The target was arsenate reductase, with the sequence: MNKIYYIASCDTCRKIIKSLPKGNNLVFRDIKQTALTEEELEEMHQLSGSYEALFSKKAVLYKTMDLKNKSLTEADYKKYILEHYTFLSRPVFVIDNNVYVGGTQQNMLQVMKALANV

The starting design was a 72-residue minibinder: NEELSAEIEALENILEHLPAALFLLERYMKAKGLENDPTYRRMERSLKIMIAITERRIEEAMEERERAEAAQ

Folding the sequences together gives this model.
């Protein structure tokens, strides 16, 4: 199932969503409205190979919790993402057994290519 | 429109800090055994409400901006 994980109050996410081709068949998953489940995060992790790859170190909470001075394990990254939605990089696309993390121009080019192959 | 875009940016900056404030409050409450203290519970609830109100206003402002752009 093809999905985008996003936050409705995120302007970057909203702009990205508006740029997507019509009829894209993505399931739109707002992770603030309904908390991200462990099953959903595990699906992303199986495709990314790493919870750290899904983790946003730009979150203010990352600095507040002093996490850069700690040796975080994969289990730590998983725990923090499930406890605080701000730690999931956004948006995250899952398309045809591939995961695409973040809204950079380069990543969005890959997303658009993947959506054209559906 | 520039006014709505400036408001959205300002509120998103505020929203980036509110979860951190809530985390610090909850950490202090746990460290001092204040999870059931009525004043601290009120502070915690107020921060959660502020987060929700801020998120709601951001979404409304984004919708307002889209409507304004469509009318031009």
């Amino acid at each position: 199932m093809n999905k985008i994980y996003y936050i409705a109050s995120c302007d970057t996410c909203r702009k990205i969503i508006k740029s997507l081709p019509k009829g894209n068949n993505l399931v739109f998953r707002d992770i603030k409205q309904t908390a991200l489940t462990e099953e959903e995060l595990e699906e992303m992790h199986q495709l990314s190979g790493s919870y750290e790859a899904l983790f946003s170190k730009k979150a203010v909470l990352y600095k507040t919790m002093d996490l850069k001075n700690k040796s975080l394990t994969e289990a730590d990254y998983k725990k923090y993402i499930l406890e605080h939605y701000t730690f999931l990089s956004r948006p995250v696309f899952v398309i045809d057994n591939n995961v695409y993390v973040g809204g950079t121009q380069q990543n969005m080019l890959q997303v658009m290519k993947a959506l054209a192959n559906v | 429109n520039e006014e709505l875009s400036a408001e959205i940016e300002a509120l998103e900056n505020i929203l980036e800090h509110l979860p951190a404030a809530l985390f610090l409050l909850e950490r202090y409450m746990k460290a001092k055994g204040l999870e059931n203290d009525p004043t601290y519970r009120r502070m915690e609830r107020s921060l959660k409400i502020m987060i929700a109100i801020t998120e709601r206003r951001i979404e409304e402002a984004m919708e307002e901006r889209e409507r304004a752009e469509a009318a031009q």

The binder laid two helices across a site with two chemically distinct regions. In one, the target's loop residues A8 and S9 adjoined the charged D11, R14, K15 and K18; in the other, its V60, L61, T64 and M65 formed a largely nonpolar helical patch. Binder helix 1 reached both regions, while helix 2 met the charged one and the target's K32 and Y85. All structures were generated by modelling, and the effects on binding were predicted from them, not measured.

## Design 1: L24A/M62V

The first design shortened two binder side chains: L24 in helix 1, which rested on target T64, and M62 in helix 2, which lay against target S9, D11 and R14. It came out far behind the starting design in the prediction, so the start remained the current lead. The variant could not be placed reliably on the target. Lost nonpolar packing is a plausible cause, though neither mutation was tested alone.

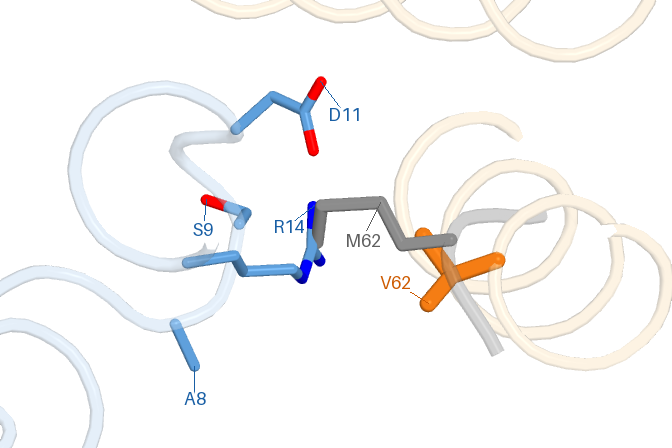
M62V beside target A8, S9, D11 and R14, with the old side chain in gray, the new one in orange and target residues in blue. In every panel, a dashed line is a polar contact in that particular model; some don't hold up in repeat predictions, and the text doesn't count them.

## Design 2: A20H

A20, a small helix 1 residue touching target T64, became histidine. The prediction put this design far behind the current lead, and it was dropped. No dependable pose emerged, perhaps because an imidazole ring could not fit where a methyl group had sat.

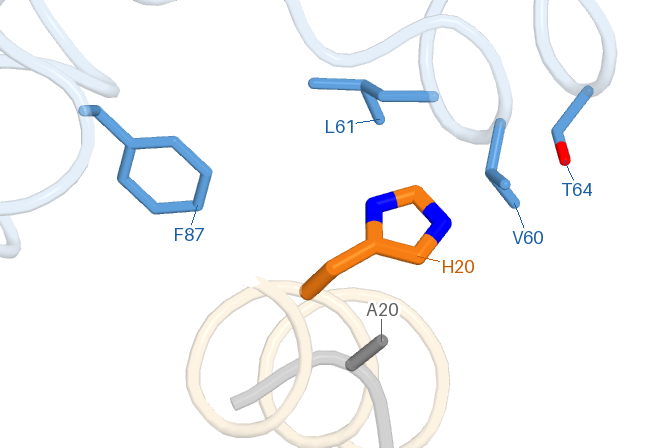
A20H with target V60, L61, T64 and F87.

## Design 3: M62F

Phenylalanine replaced the binder's M62, which lay on target S9, D11 and R14. This design came out ahead in the prediction and became the current lead.

F62 kept the same partners, and its flat, rigid ring may have covered them better than the flexible methionine. Contacts also shifted elsewhere. Binder E16 gained a salt bridge to target R90, and binder A20 moved from target T64 onto V60 and L61. The binder's L24 and E55 lost their packing on target T64 and S9, respectively.

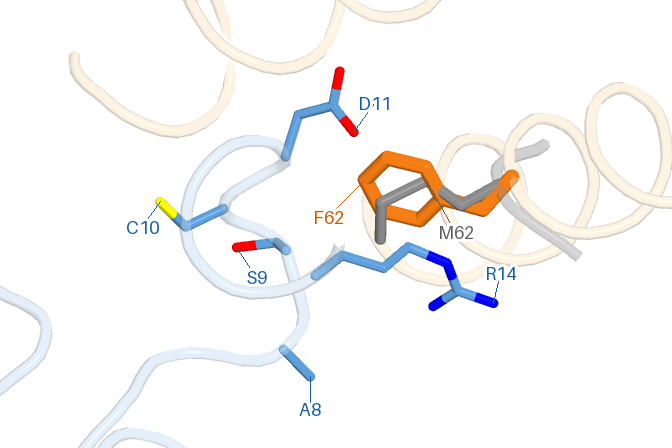
M62F with target A8, S9, C10, D11 and R14.

## Design 4: D37N

D37, in the binder's loop, had no steady contact with the target and was changed to its neutral amide. The result was about level with the current lead in the prediction and was not kept. N37 also found no partner, suggesting that this charge mattered little to the interface.

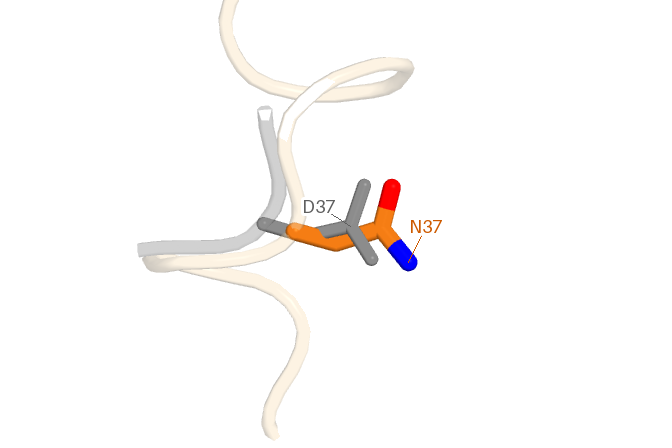
D37N, with no target residue near enough to draw.

## Design 5: A61V

Valine took the place of A61, a helix 2 residue with no lasting target contact. The prediction hardly moved, and the current lead stood. Although next in sequence to binder F62, the valine did not engage the target either.

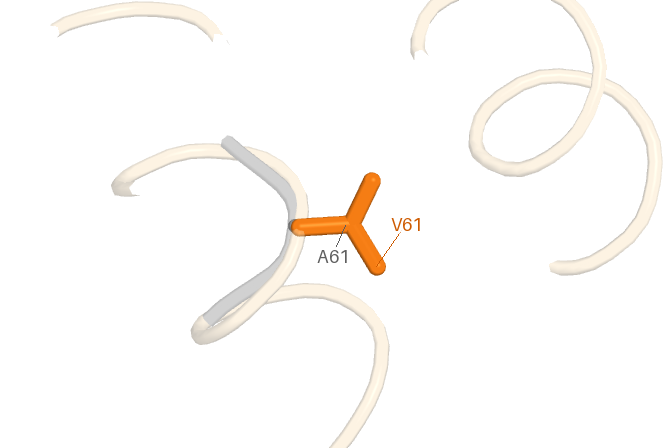
A61V, with no target residue within drawing distance.

## Design 6: F62K

The binder's F62 ring, covering target S9, D11 and R14, was exchanged for lysine. This variant fell far behind in the prediction and was discarded. Its position on the target was uncertain. Lysine could in principle pair with target D11, but losing the ring and placing a positive charge near target R14 probably outweighed any such benefit.

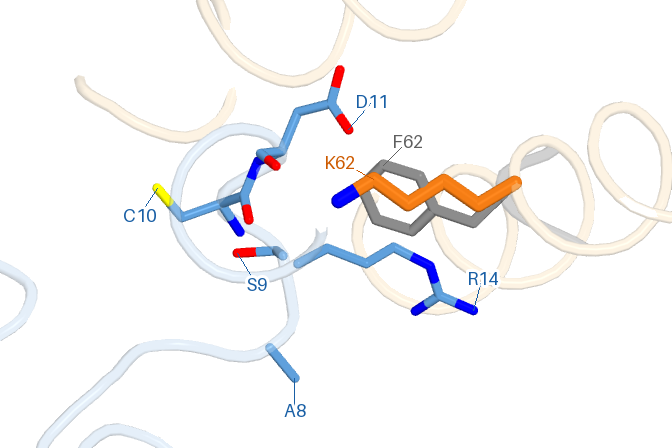
F62K, laid onto the earlier design's pose, with target A8, S9, C10, D11 and R14.

## Design 7: E9A

E9 in helix 1, which had no regular partner on the target, was trimmed to alanine. The design came out roughly even with the current lead in the prediction, so glutamate stayed. Alanine likewise made no steady contact.

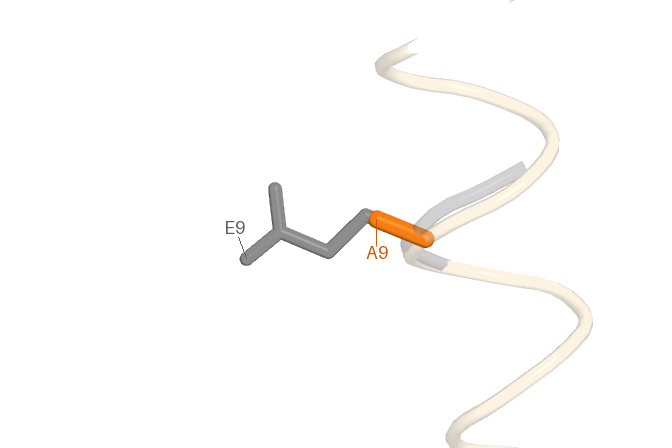
E9A, with no target residue close enough to show.

## Design 8: L15Y/E59D

In the current lead, L15 of helix 1 only grazed target S9, while E59 of helix 2 formed a salt bridge with target R14. Changing them to tyrosine and aspartate left the design far behind in the prediction, and neither mutation was retained.

Y15 made a hydrogen bond to target K32, but the shorter D59 held no steady contact. The bridge from binder E16 to target R90 also disappeared, as did the packing of binder F23 on target M65. The new hydrogen bond apparently did not offset these losses, which could have stemmed from either mutation.

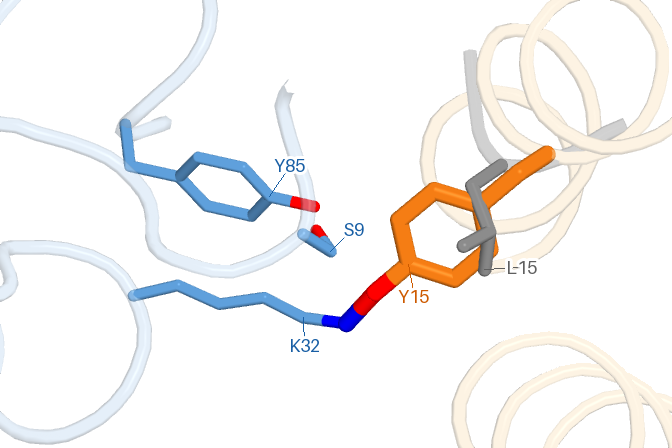
L15Y with target S9, K32 and Y85.

## Design 9: I8R/E59W

Arginine replaced I8, which packed against target D11 from helix 1, and tryptophan replaced E59, the helix 2 partner of target R14. The pair came out far behind in the prediction and was set aside. Modelling gave no trustworthy arrangement of the complex. Either large side chain might have crowded the site, and tryptophan could not have preserved the salt bridge.

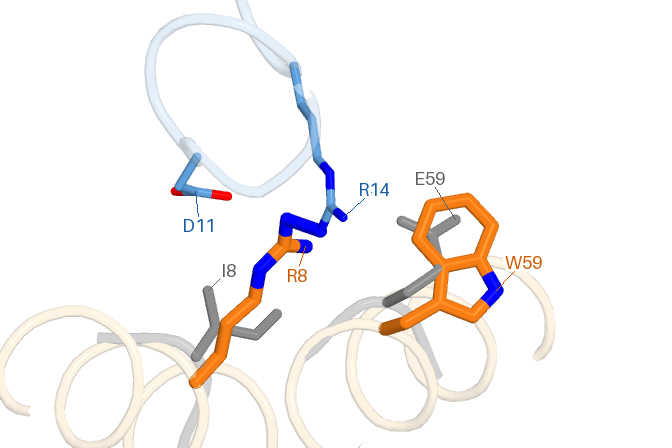
I8R/E59W with target D11 and R14.

## Design 10: F23M

F23 in helix 1, nestled against target L61, M65, E83 and H84, was mutated to methionine. In the prediction the variant finished far behind, and phenylalanine was retained. M23 still touched target L61, E83 and H84, but neither it nor binder L24 packed on target M65. The breadth and rigidity of the ring therefore seemed to matter beyond its nonpolar character.

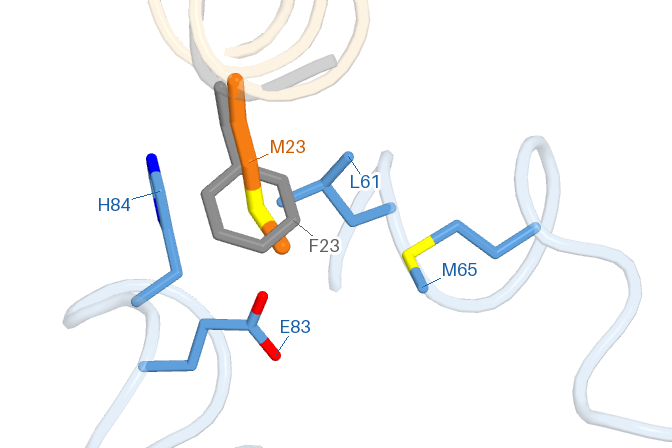
F23M with target L61, M65, E83 and H84.

## Design 11: A20F

Binder A20, by now seated against target V60 and L61, was enlarged to phenylalanine. The design came out far behind the current lead in the prediction and was not pursued. As with histidine, no reliable pose was found. That polar and nonpolar rings fared alike pointed to a lack of room.

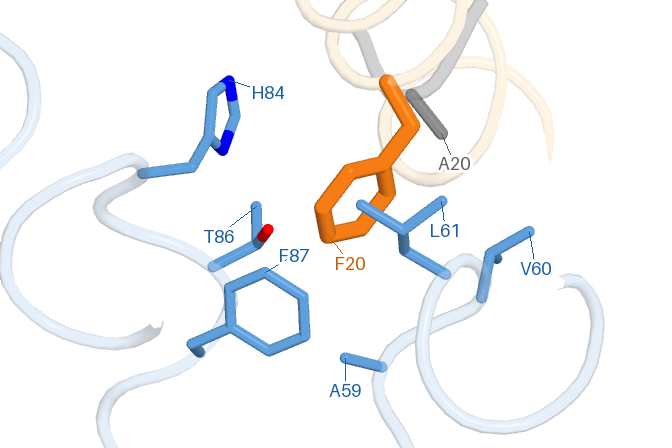
A20F with target A59, V60, L61, H84, T86 and F87.

## Design 12: F62N

Asparagine was substituted for binder F62 at its contact with target S9, D11 and R14. The prediction placed it far behind, leaving the current lead unchanged. The complex could not be modelled with confidence. Since asparagine is neutral, charge repulsion could not explain both this result and that of lysine; loss of a large nonpolar surface was the likelier common cause.

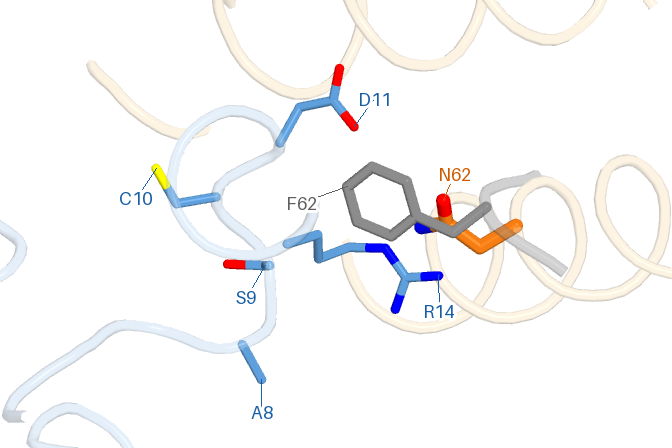
F62N with target A8, S9, C10, D11 and R14.

## Design 13: S5T/P19D

Two helix 1 residues changed together: S5, which had no steady target contact, and P19, which only brushed target H84 and Y85. The design came out ahead in the prediction, and both mutations joined M62F in the current lead.

T5 remained out of contact, whereas D19 formed a salt bridge with target K32 and both hydrogen-bonded to and packed against target Y85. Binder E16 gave up its bridge to target R90, instead packing on target V60 and T86 and hydrogen-bonding to the V60 backbone. Binder L24 lost its contact with target M65, and a close approach of like charges between binder E12 and target D11 was relieved. The contacts suggested P19D as the main contributor, and removing a proline may also have regularized the helix, but no design separated it from S5T.

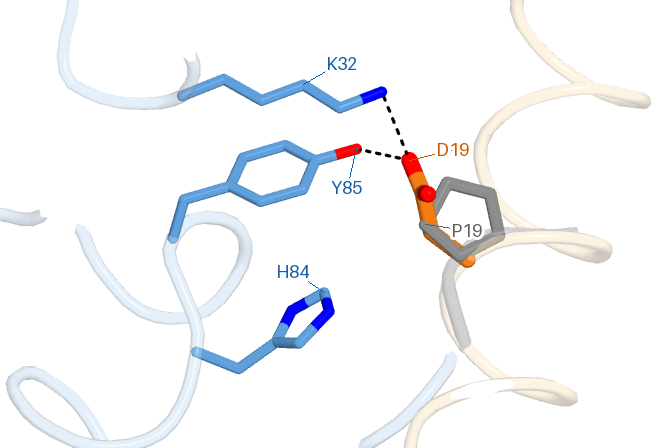
P19D with target K32, H84 and Y85.

## Design 14: R27K

R27 in helix 1, in marginal contact with target M65, became lysine. The prediction was essentially unchanged, and arginine was kept. Lysine preserved both the charge and the glancing contact, so the target probably met much the same surface.

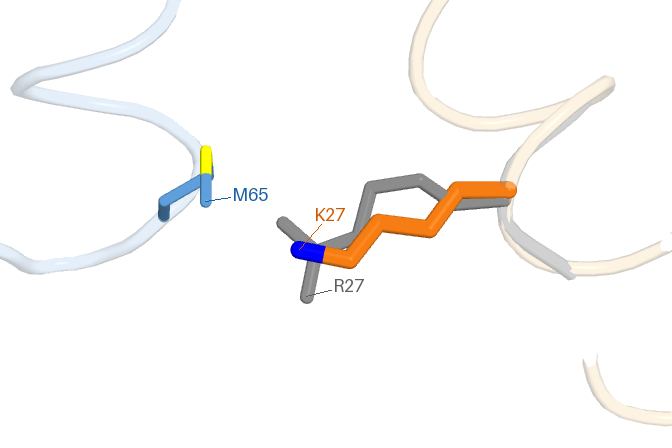
R27K with target M65.

## Design 15: R65V/E66Q

This design neutralized two charges near the end of helix 2. R65 formed a salt bridge with target D11 while lying near the positive target residues R14 and K15, and E66 bridged to target R14. The variant came out behind in the prediction and was not carried forward. V65 only skimmed target R14, and Q66 had no lasting contact. Relief of repulsion seemingly did not repay the lost bridges, although their separate worth remained unknown.

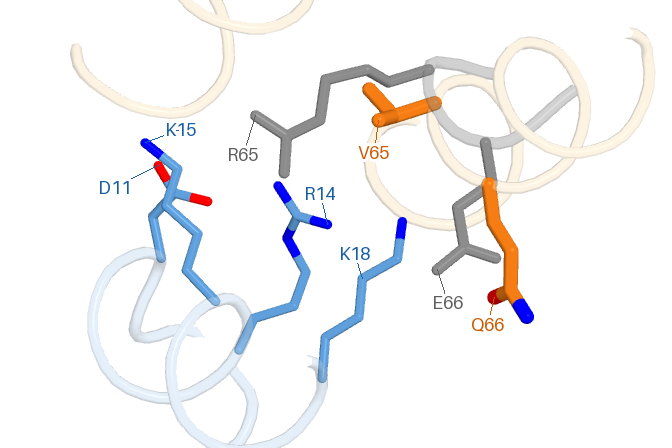
R65V/E66Q with target D11, R14, K15 and K18.

## Design 16: R45S/A61V

R45 and A61, helix 2 residues without steady target contacts, became serine and valine. The design ran about level with the current lead in the prediction and was not adopted. Neither new residue engaged the target, in keeping with the earlier result for A61V alone.

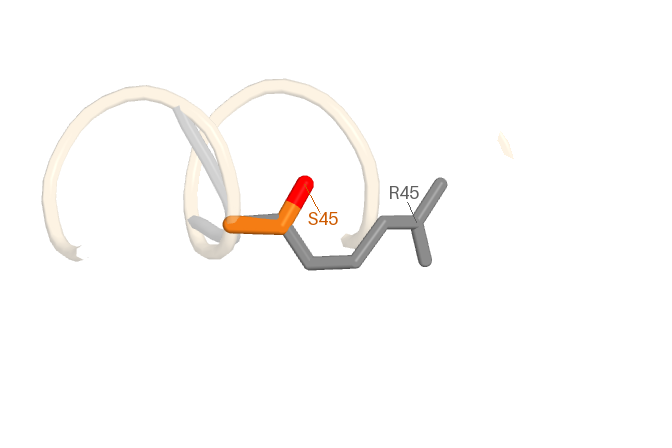
R45S, with no target residue near enough to include.

## Design 17: E16I/F62T

Isoleucine replaced binder E16, which packed on target V60 and T86 and hydrogen-bonded to the V60 backbone. Threonine replaced binder F62 over target S9, D11 and R14. Together they came out far behind in the prediction, and the current lead held.

I16 retained only the packing on target V60. T62 touched and hydrogen-bonded to target R14 but no longer covered S9 or D11. Binder I58 also left target S9, and binder E66 lost its bridge to target R14. The result fitted a need for nonpolar bulk at position 62, though the lost backbone hydrogen bond may also have contributed.

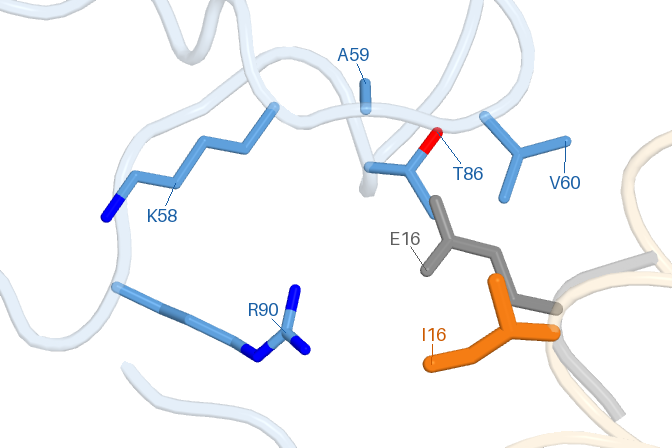
E16I with target K58, A59, V60, T86 and R90.

## Design 18: D37N

The binder's loop residue D37, still without a steady target contact, was again changed to asparagine, this time with S5T/P19D present. The prediction showed no appreciable difference, and the mutation was left out. As before, N37 took no part in the interface.

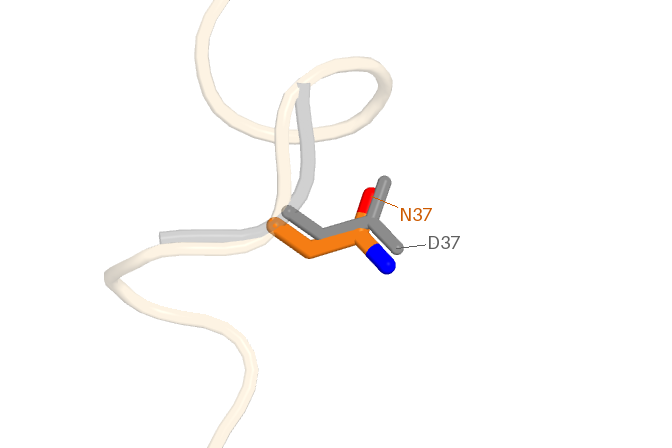
D37N, with no target residue in drawing range.

## The final design and its interface

The best design overall was design 13, which carried S5T/P19D/M62F and came out far ahead of the start in the prediction, with a confidently modelled interface. Its sequence was: NEELTAEIEALENILEHLDAALFLLERYMKAKGLENDPTYRRMERSLKIMIAITERRIEEAFEERERAEAAQ

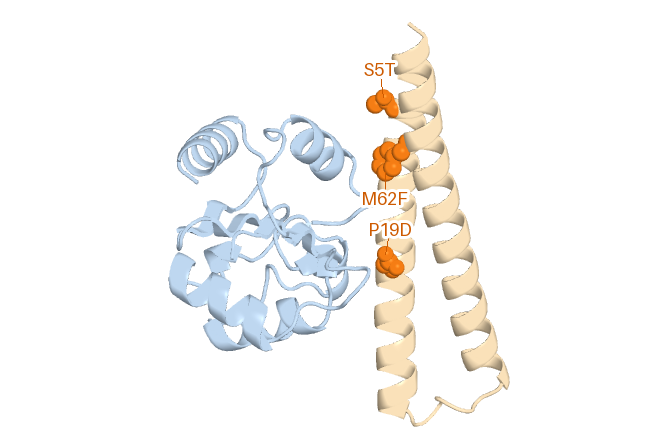
The whole final complex, with the target in pale blue, the binder in pale orange and the side chains that differ from the start as orange spheres.

The predictions favored an aromatic anchor on each binder helix. At position 62, over target S9, D11 and R14, phenylalanine surpassed methionine, while every design with a smaller or polar residue there fell far behind. At position 23, phenylalanine was strongly preferred to methionine against target L61, M65, E83 and H84. Position 20 appeared to need a small side chain such as alanine to sit close to target V60 and L61. The binder's I8, E12, H17, L24 and I58 supplied further packing, though none was tested alone.

Around these anchors, the predictions favored complementary polar groups, on evidence from paired mutations and modelled contacts. Acidic binder residues met target K32 from positions 19 and 55 and target R14 from position 66, with D19 also engaging target Y85. Binder R65 paired with target D11, and binder E16 reached the backbone of target V60. Both designs that altered binder E59 fell far behind, each alongside another mutation, whereas the substitutions tried at binder positions 9, 27, 37, 45 and 61 made little difference. For predicted binding, the changes to avoid were adding bulk at position 20, removing either aromatic anchor and stripping away the charges that paired with the target.